How does a binder grip a surface where acidic side chains lie among greasy ones? Carboxylates need polar partners to replace the water they lose, while their nonpolar neighbors need close packing. A ubiquitin-like domain-containing protein from Sapindales poses this problem to a nanobody. All structures and outcomes here are computer predictions, based on a model's assessment of the interface and not on measurement.

Target sequence: MMAMVHFAITGGEVIPEIEMPMFATILDLKETIEEILDVDVARQTLNFSNQVLTNDQTIGHLNLGPFAALGLVVTPLAGQPKFNILVKYINEEINIRVKETTLVVDLKRKLERRCGILTEKITLHRLSKEMEDDFPLSAYYVCEGSEVDMTTKIEPR

Starting nanobody: EVQLVESGGGVVQPGGSLRLSCAASGFIVNKHVMYWYRQAAGIERELIASITRYGNTNYVDSVKGRFTISRDNSENTMYLQMNSLRAEDTGLYYCAARIFSYRLVKLILYWGQGTLVTVSS

Co-folded model of the target and the binder:
């Protein structure tokens, strides 16, 4: 069968659902994950049924059932470097330096210093998932060049 | 706006060759995964070939060695070179592009309208 196979990618706070051809390889899937999540192929380890998947394997040979999920483990960046992300707010783009271990609340504090919006008024989203204060940015797959959406809370009347 | 326009279909004898073209607009062909599908009368569309963003190609067994997928970024066009054509290759051939929608957080498949290939004596 030349059909598409549907499954979820678990392991972080963002859980994309992906459709791949049966003949696609695990390497093709890692390239797709890089396209969606910005996580470099070299940092990705994919697991199914407690087995590490190798790049040569095909999606079809995994015999995934309906509602299948593949686990993604991301190798941490060596040395915990700072990198640039793009925070989008209204018609503005704000370039901010972070570490992947930076907490979401600490990113909000950086944004308050940069643009004057109070930390408690800031809401951040990564790929449509609201980012919670106590998680590191890596839980949302925030990498070099990643986009994060910023909105402000509406004032009560 | 994403658009895909196939051309190059026609009538050819068994053993002959055709080259299909898929002219793209609204995106850059070498930055996306692209596919060729075919549909014979009375059956579902069959994915027959793919090319990834990095240029890796895959084919179903029935066309492997006879068909070659390629693209030309300067023409923003994908091609399917079809050699050693057989009667069972007769059908409508569609190109498709897989494009990530940041807004929907989803890979969306965009289709052309198809070009007819008839292999008959």

Numbering runs sequentially along each chain, without an antibody scheme. Mutations are always in the nanobody.

In CDR3, L107 rests against target I36. What does L107F do? The variant is predicted to bind better and becomes the running best. F107 keeps I36 and also reaches target T32 and E35, so the broader ring probably covers this helix more fully.

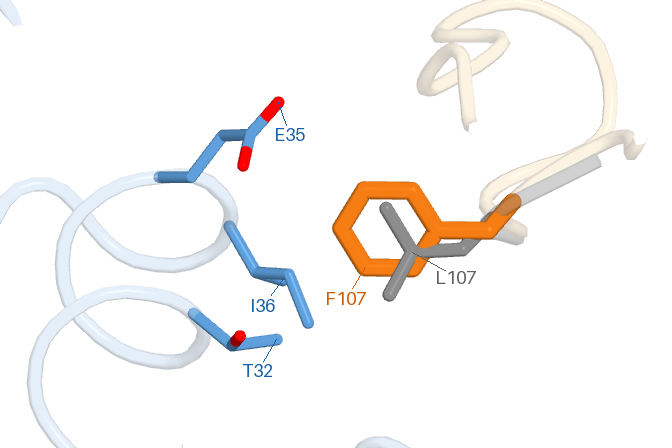
L107F beside target T32, E35 and I36, with the old side chain gray, the new one orange and target residues blue. Here and below, any dashes link polar atoms that lie close in one sampled model; the description keeps to bonds found in a majority of the models.

With that ring against target T32, E35 and I36, what comes of adding a hydroxyl through F107Y? The modelled interface deteriorates sharply. Tyrosine retains the packing and even hydrogen-bonds to E35 and the T32 backbone. The contacts alone do not explain the loss, though burying the hydroxyl may cost more than those bonds repay.

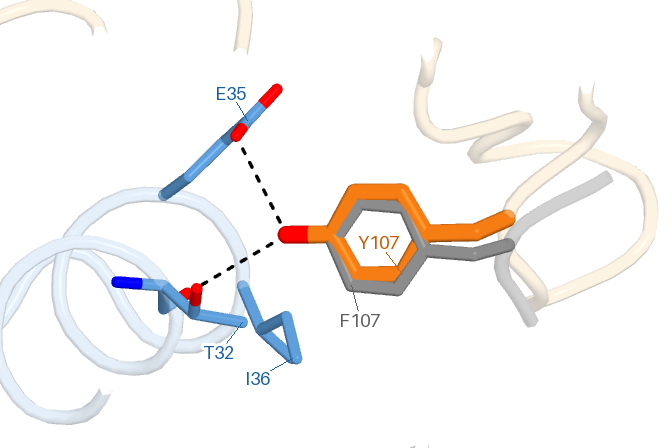
F107Y with target T32, E35 and I36.

L109, also in CDR3, has no stable partner on the target. How does L109Y fare? The mutation is computed to be favorable and is carried forward. Y109 meets target M4, suggesting that the ring's extra reach adds nonpolar contact.

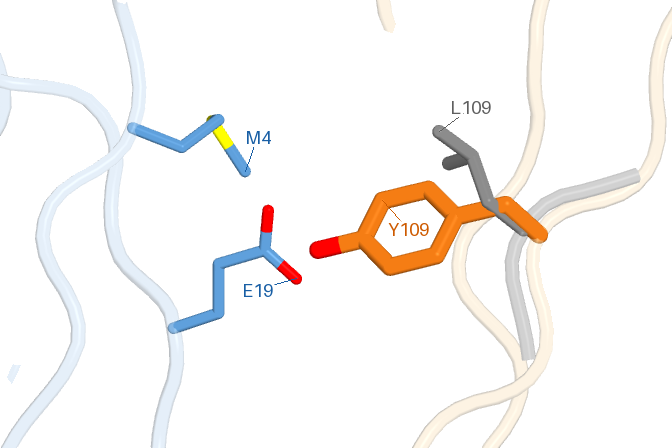
L109Y with target M4 and E19.

What if Y59W and Y109H come together, replacing a CDR2 residue that grazes target F23 and the ring on target M4? The modelled interaction gets weaker. W59 still only grazes F23, while H109 just brushes target M4 and E19. Looser methionine packing is a plausible cause, but the two effects cannot be separated.

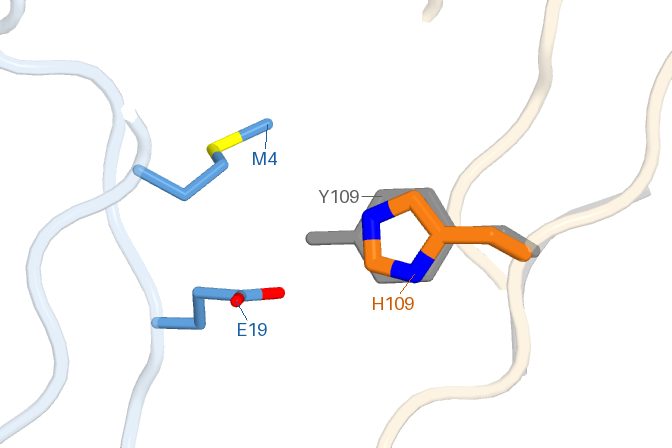
Y109H with target M4 and E19.

I28 in CDR1 makes no lasting target contact. Does trimming it with I28A matter? Predicted binding is about the same, and the running best keeps I28. Alanine finds no partner either, as expected of a position outside the interface.

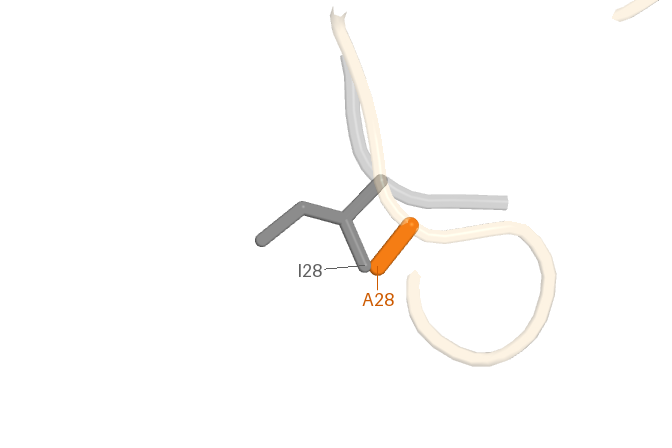
I28A, with no target residue near enough to draw.

In CDR2, Y54 lies against target E31 and hydrogen-bonds to E34. What follows from Y54H? The modelled interface is essentially unchanged, so Y54 stays. Histidine makes both contacts, which suggests that either polar ring suits these glutamates.

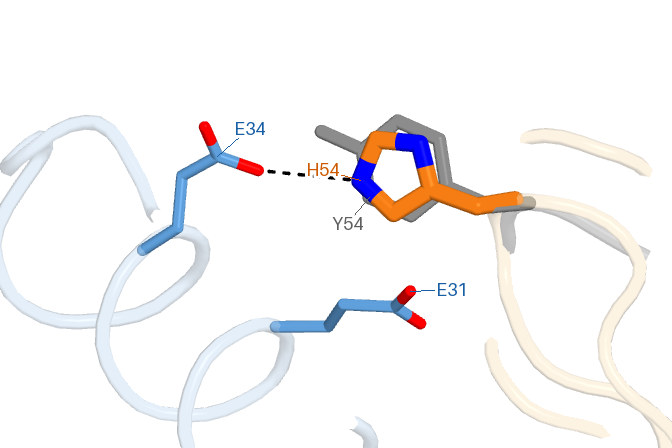
Y54H with target E31 and E34.

The nanobody's Y35, in CDR1, sits on target P21. What is the effect of Y35L? This variant is predicted to bind far worse. Leucine loses the proline, while nanobody S50 and T52 lose their packing on target F23 and D28, respectively. Aromatic faces pair well with proline, and this one may also position the neighboring contacts.

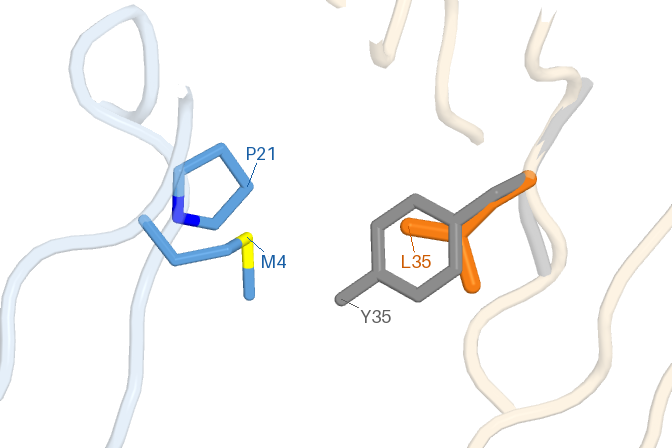
Y35L with target M4 and P21.

N56 in CDR2 hydrogen-bonds to target E31. R98 in CDR3 packs against and hydrogen-bonds to target T32, and forms a salt bridge with E35. What happens with N56V plus R98Q? The pair is computed to be highly unfavorable. The model cannot place the nanobody reliably, so the new contacts are unknown. Removing a hydrogen-bonding amide and a positive charge plausibly spoils the match to the acidic helix.

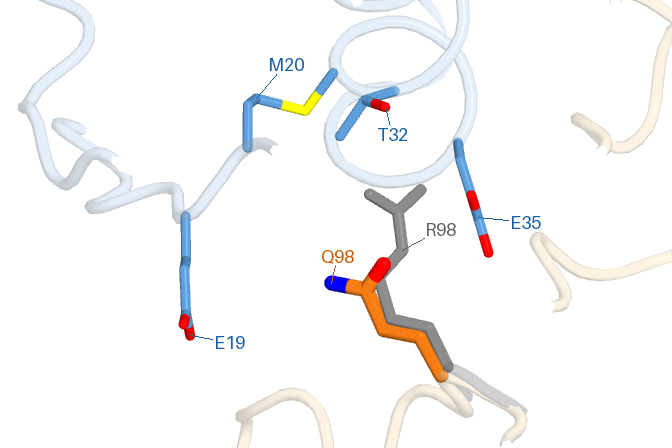
R98Q, laid onto the earlier design's pose, with target E19, M20, T32 and E35.

Further along CDR3, F100 touches target I36, while Y102 contacts target L127 and E147 and bonds to the latter's backbone. Where do F100M and Y102N lead? The modelled interface deteriorates. M100 still touches I36, but N102 holds nothing steadily. The shorter reach at 102 may be responsible, although methionine could contribute.

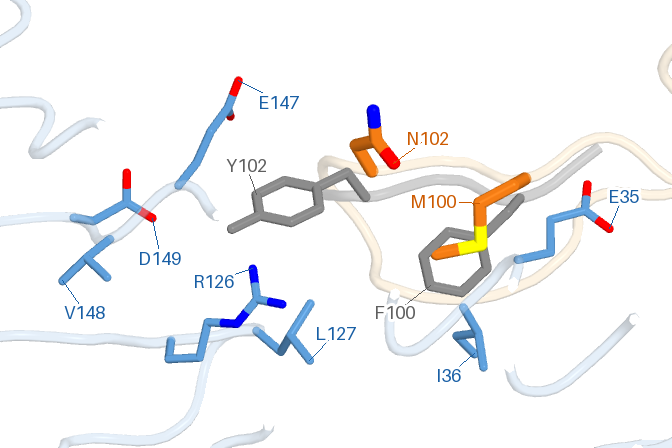
F100M and Y102N with target residues including I36, L127 and E147.

S50 and N58 in CDR2 both meet target F23, and N58 hydrogen-bonds to target D28. How does the site respond to S50G with N58Y? The modelled interaction gets much weaker. Y58 contacts both residues and keeps the bond, and nanobody V60 gains target M2. However, G50 loses F23, and nanobody T52 loses target D28 and E31. Removing one side chain while enlarging another may unseat the loop.

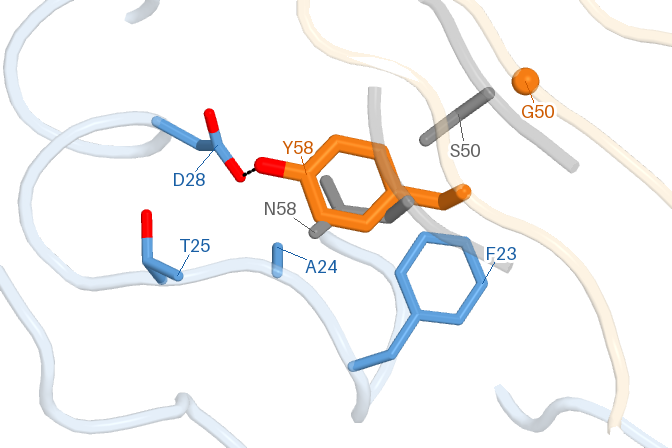
S50G and N58Y with target F23, A24, T25 and D28.

Back in CDR3, Y102 lies on target L127 and E147, and V105 also touches L127. What about Y102R with V105P? The variant is predicted to bind better, and both mutations join the running best. R102 forms a salt bridge with target D38 and hydrogen-bonds to the backbone of E35 and I36, despite the like charge of target R126 nearby. P105 covers target L127 and S128. Charge pairing and a stiffer loop could each help, and neither mutation is tested alone.

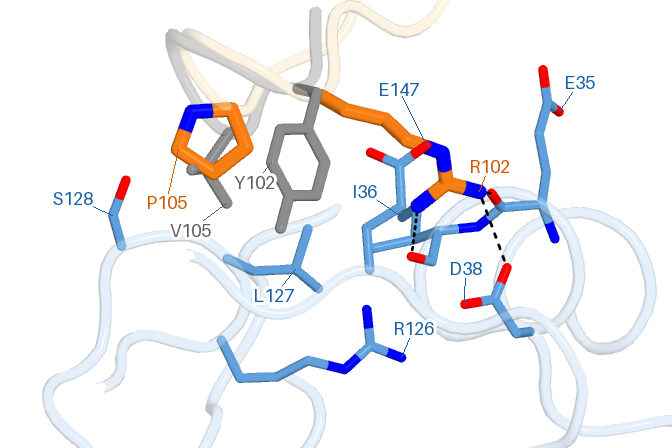
Y102R and V105P with target residues including E35, I36, D38, R126, L127 and S128.

Nanobody Y35 still sits on target P21, whereas Y109 now only skims target M4 and E19. What do Y35A and Y109K bring? The modelled interface deteriorates greatly. Neither new residue holds a partner, and despite some gains elsewhere, nanobody L47, S50 and T52 lose packing on target P21, F23 and D28, respectively. The resemblance to Y35L points toward the missing ring at 35, without clearing the lysine.

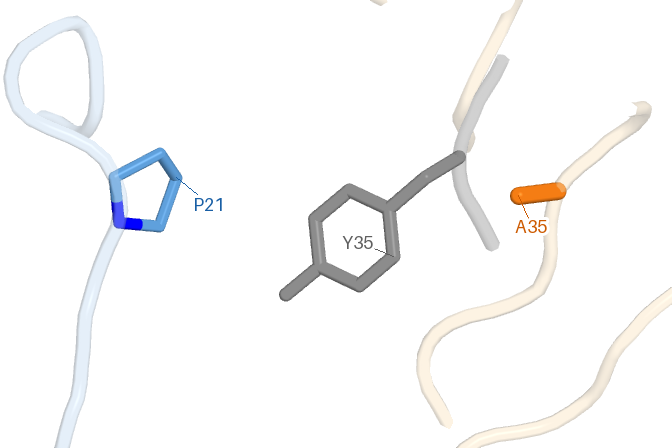
Y35A with target P21.

F107 contacts target T32, I36 and the acidic E35. How does a positive charge, F107K, do there? It is computed to be strongly unfavorable. No trustworthy bound arrangement emerges, but a flexible, charged chain is probably a poor substitute for a flat nonpolar face, even beside a glutamate.

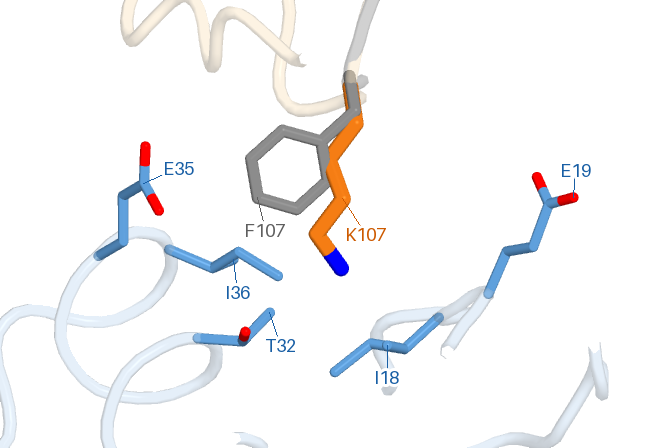
F107K, laid onto the earlier design's pose, with target residues including T32, E35 and I36.

With nanobody Y35 on target P21, and F100 on target I36 and L127, what results from Y35M and F100W? The variant is predicted to bind worse. M35 loses the proline, W100 trades L127 for target E35, and nanobody R102 loses its bonds to the target backbone. Both the missing ring at 35 and the added bulk at 100 may play a part.

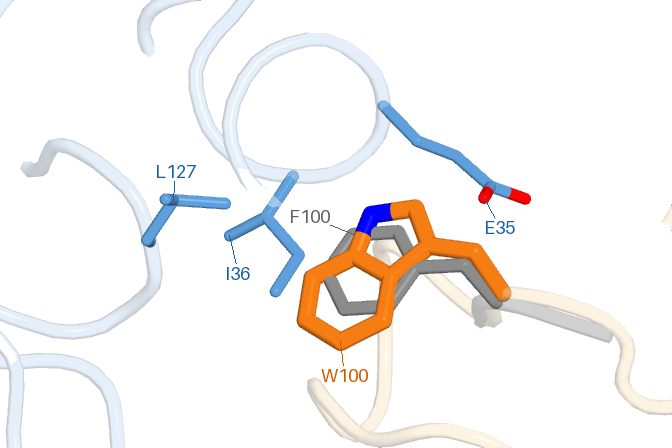
F100W with target E35, I36 and L127.

Nanobody R98 holds target T32 and pairs with E35. What does R98G do by itself? The modelled interaction becomes far weaker. Glycine keeps neither contact, and nanobody Y35 slips off target P21, although R102 gains target L127. The arginine appears both to answer the helix's charge and to support nearby packing.

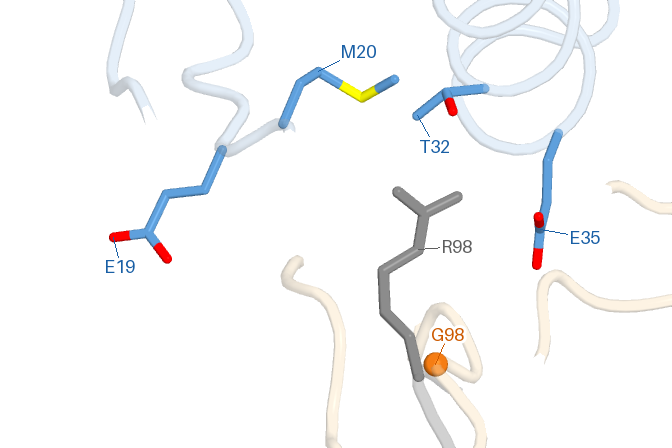
R98G with target E19, M20, T32 and E35.

K31 in CDR1 only brushes target E35, while F107 spans target T32, E35 and I36. How do K31E and F107L compare with the running best? Together they are computed to be unfavorable. The new glutamate has no steady partner, L107 reaches only I36, and nanobody R102 loses its bond to that residue's backbone. Undoing L107F probably costs something, and another acid near this helix may too.

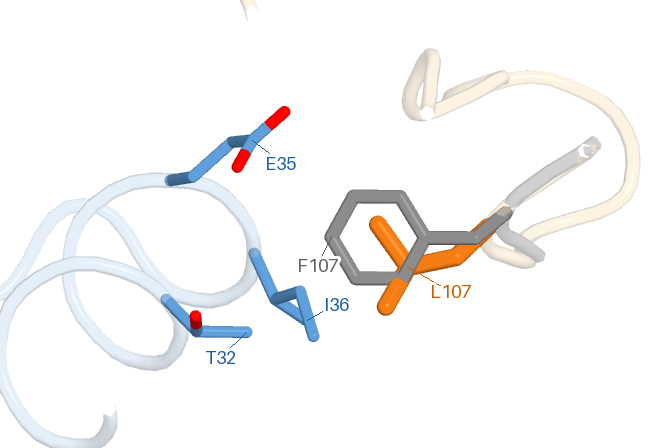
F107L with target T32, E35 and I36.

Nanobody S50 touches target F23, and L104 in CDR3 grazes target S128. What is the result of S50R with L104Y? The variant is predicted to bind much worse. Y104 remains marginal, while R50 spreads over target P21, F23 and A24 and forms a salt bridge with D28. Nanobody V60 gains target M2, but Y35 loses target P21 and T52 loses target D28 and E31. The arginine may win its contacts by displacing more useful ones.

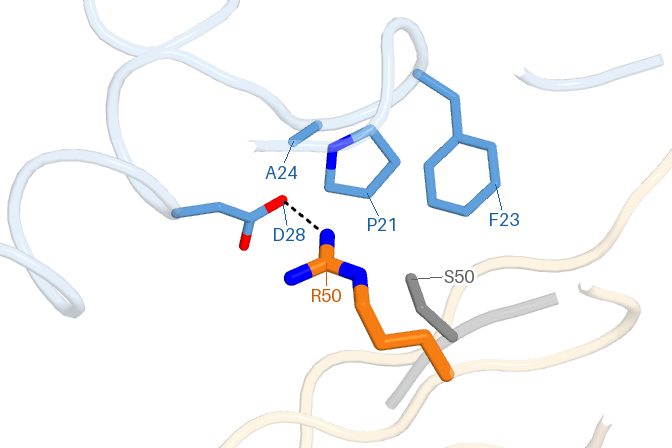
S50R with target P21, F23, A24 and D28.

What of L104H with F107I, which alter that light touch on target S128 and the ring across target T32, E35 and I36? The modelled interface deteriorates severely. H104 has no stable contact and I107 keeps only I36. Nanobody R102 loses its bond to the I36 backbone, though Y109 gains one to target E19. Branched isoleucine probably cannot cover the helix as the ring does, but histidine may share the blame.

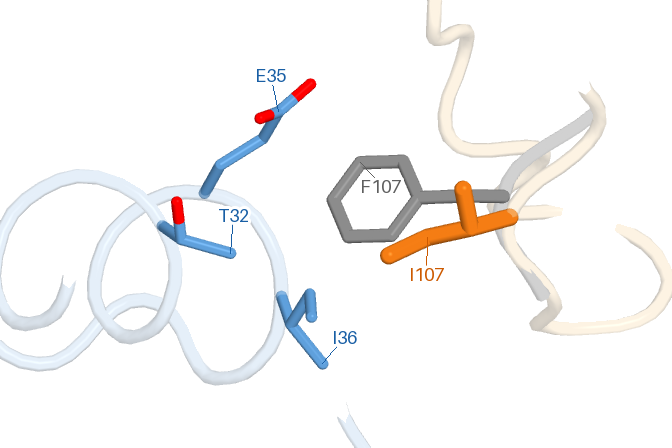
F107I with target T32, E35 and I36.

The best design overall carries Y102R, V105P, L107F and L109Y. It is predicted to bind far better than the start, with a confidently modelled interface.

Final sequence: EVQLVESGGGVVQPGGSLRLSCAASGFIVNKHVMYWYRQAAGIERELIASITRYGNTNYVDSVKGRFTISRDNSENTMYLQMNSLRAEDTGLYYCAARIFSRRLPKFIYYWGQGTLVTVSS

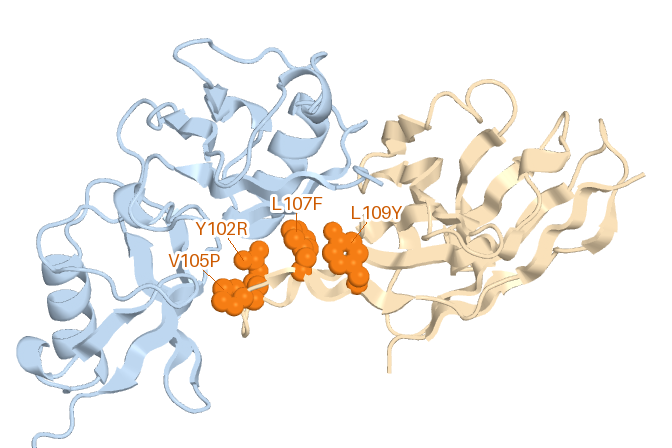
The final complex, with the target pale blue, the nanobody pale orange and side chains that differ from the start as orange spheres.

Against this target, the predictions favor aromatic packing alongside well-placed polar partners. On the target's acidic helix, they favor phenylalanine at nanobody position 107, over T32, E35 and I36, and arginine at 98, paired with E35. Nanobody R102 and P105 are favored as a pair, reaching target D38 and the L127 loop, while F100 bridges target I36 and L127. At the target's P21 and F23 patch, the preferred arrangement has tyrosine at 35 and a small serine at 50, flanked by framework L47 and V60. Nanobody T52, Y54, N56 and N58 supply hydrogen bonds to target D28, E31 and E34, with histidine serving about equally at 54. Tyrosine is favored at 109, although its contact ends up slight.

The predictions argue against removing the ring at 35 or the arginine at 98, and against a hydroxyl, a positive charge or an aliphatic side chain at 107. Paired mutations also caution against extra bulk at 50 or 58. A new hydrogen bond or salt bridge does not by itself promise better predicted binding, particularly when neighboring contacts are lost along with it.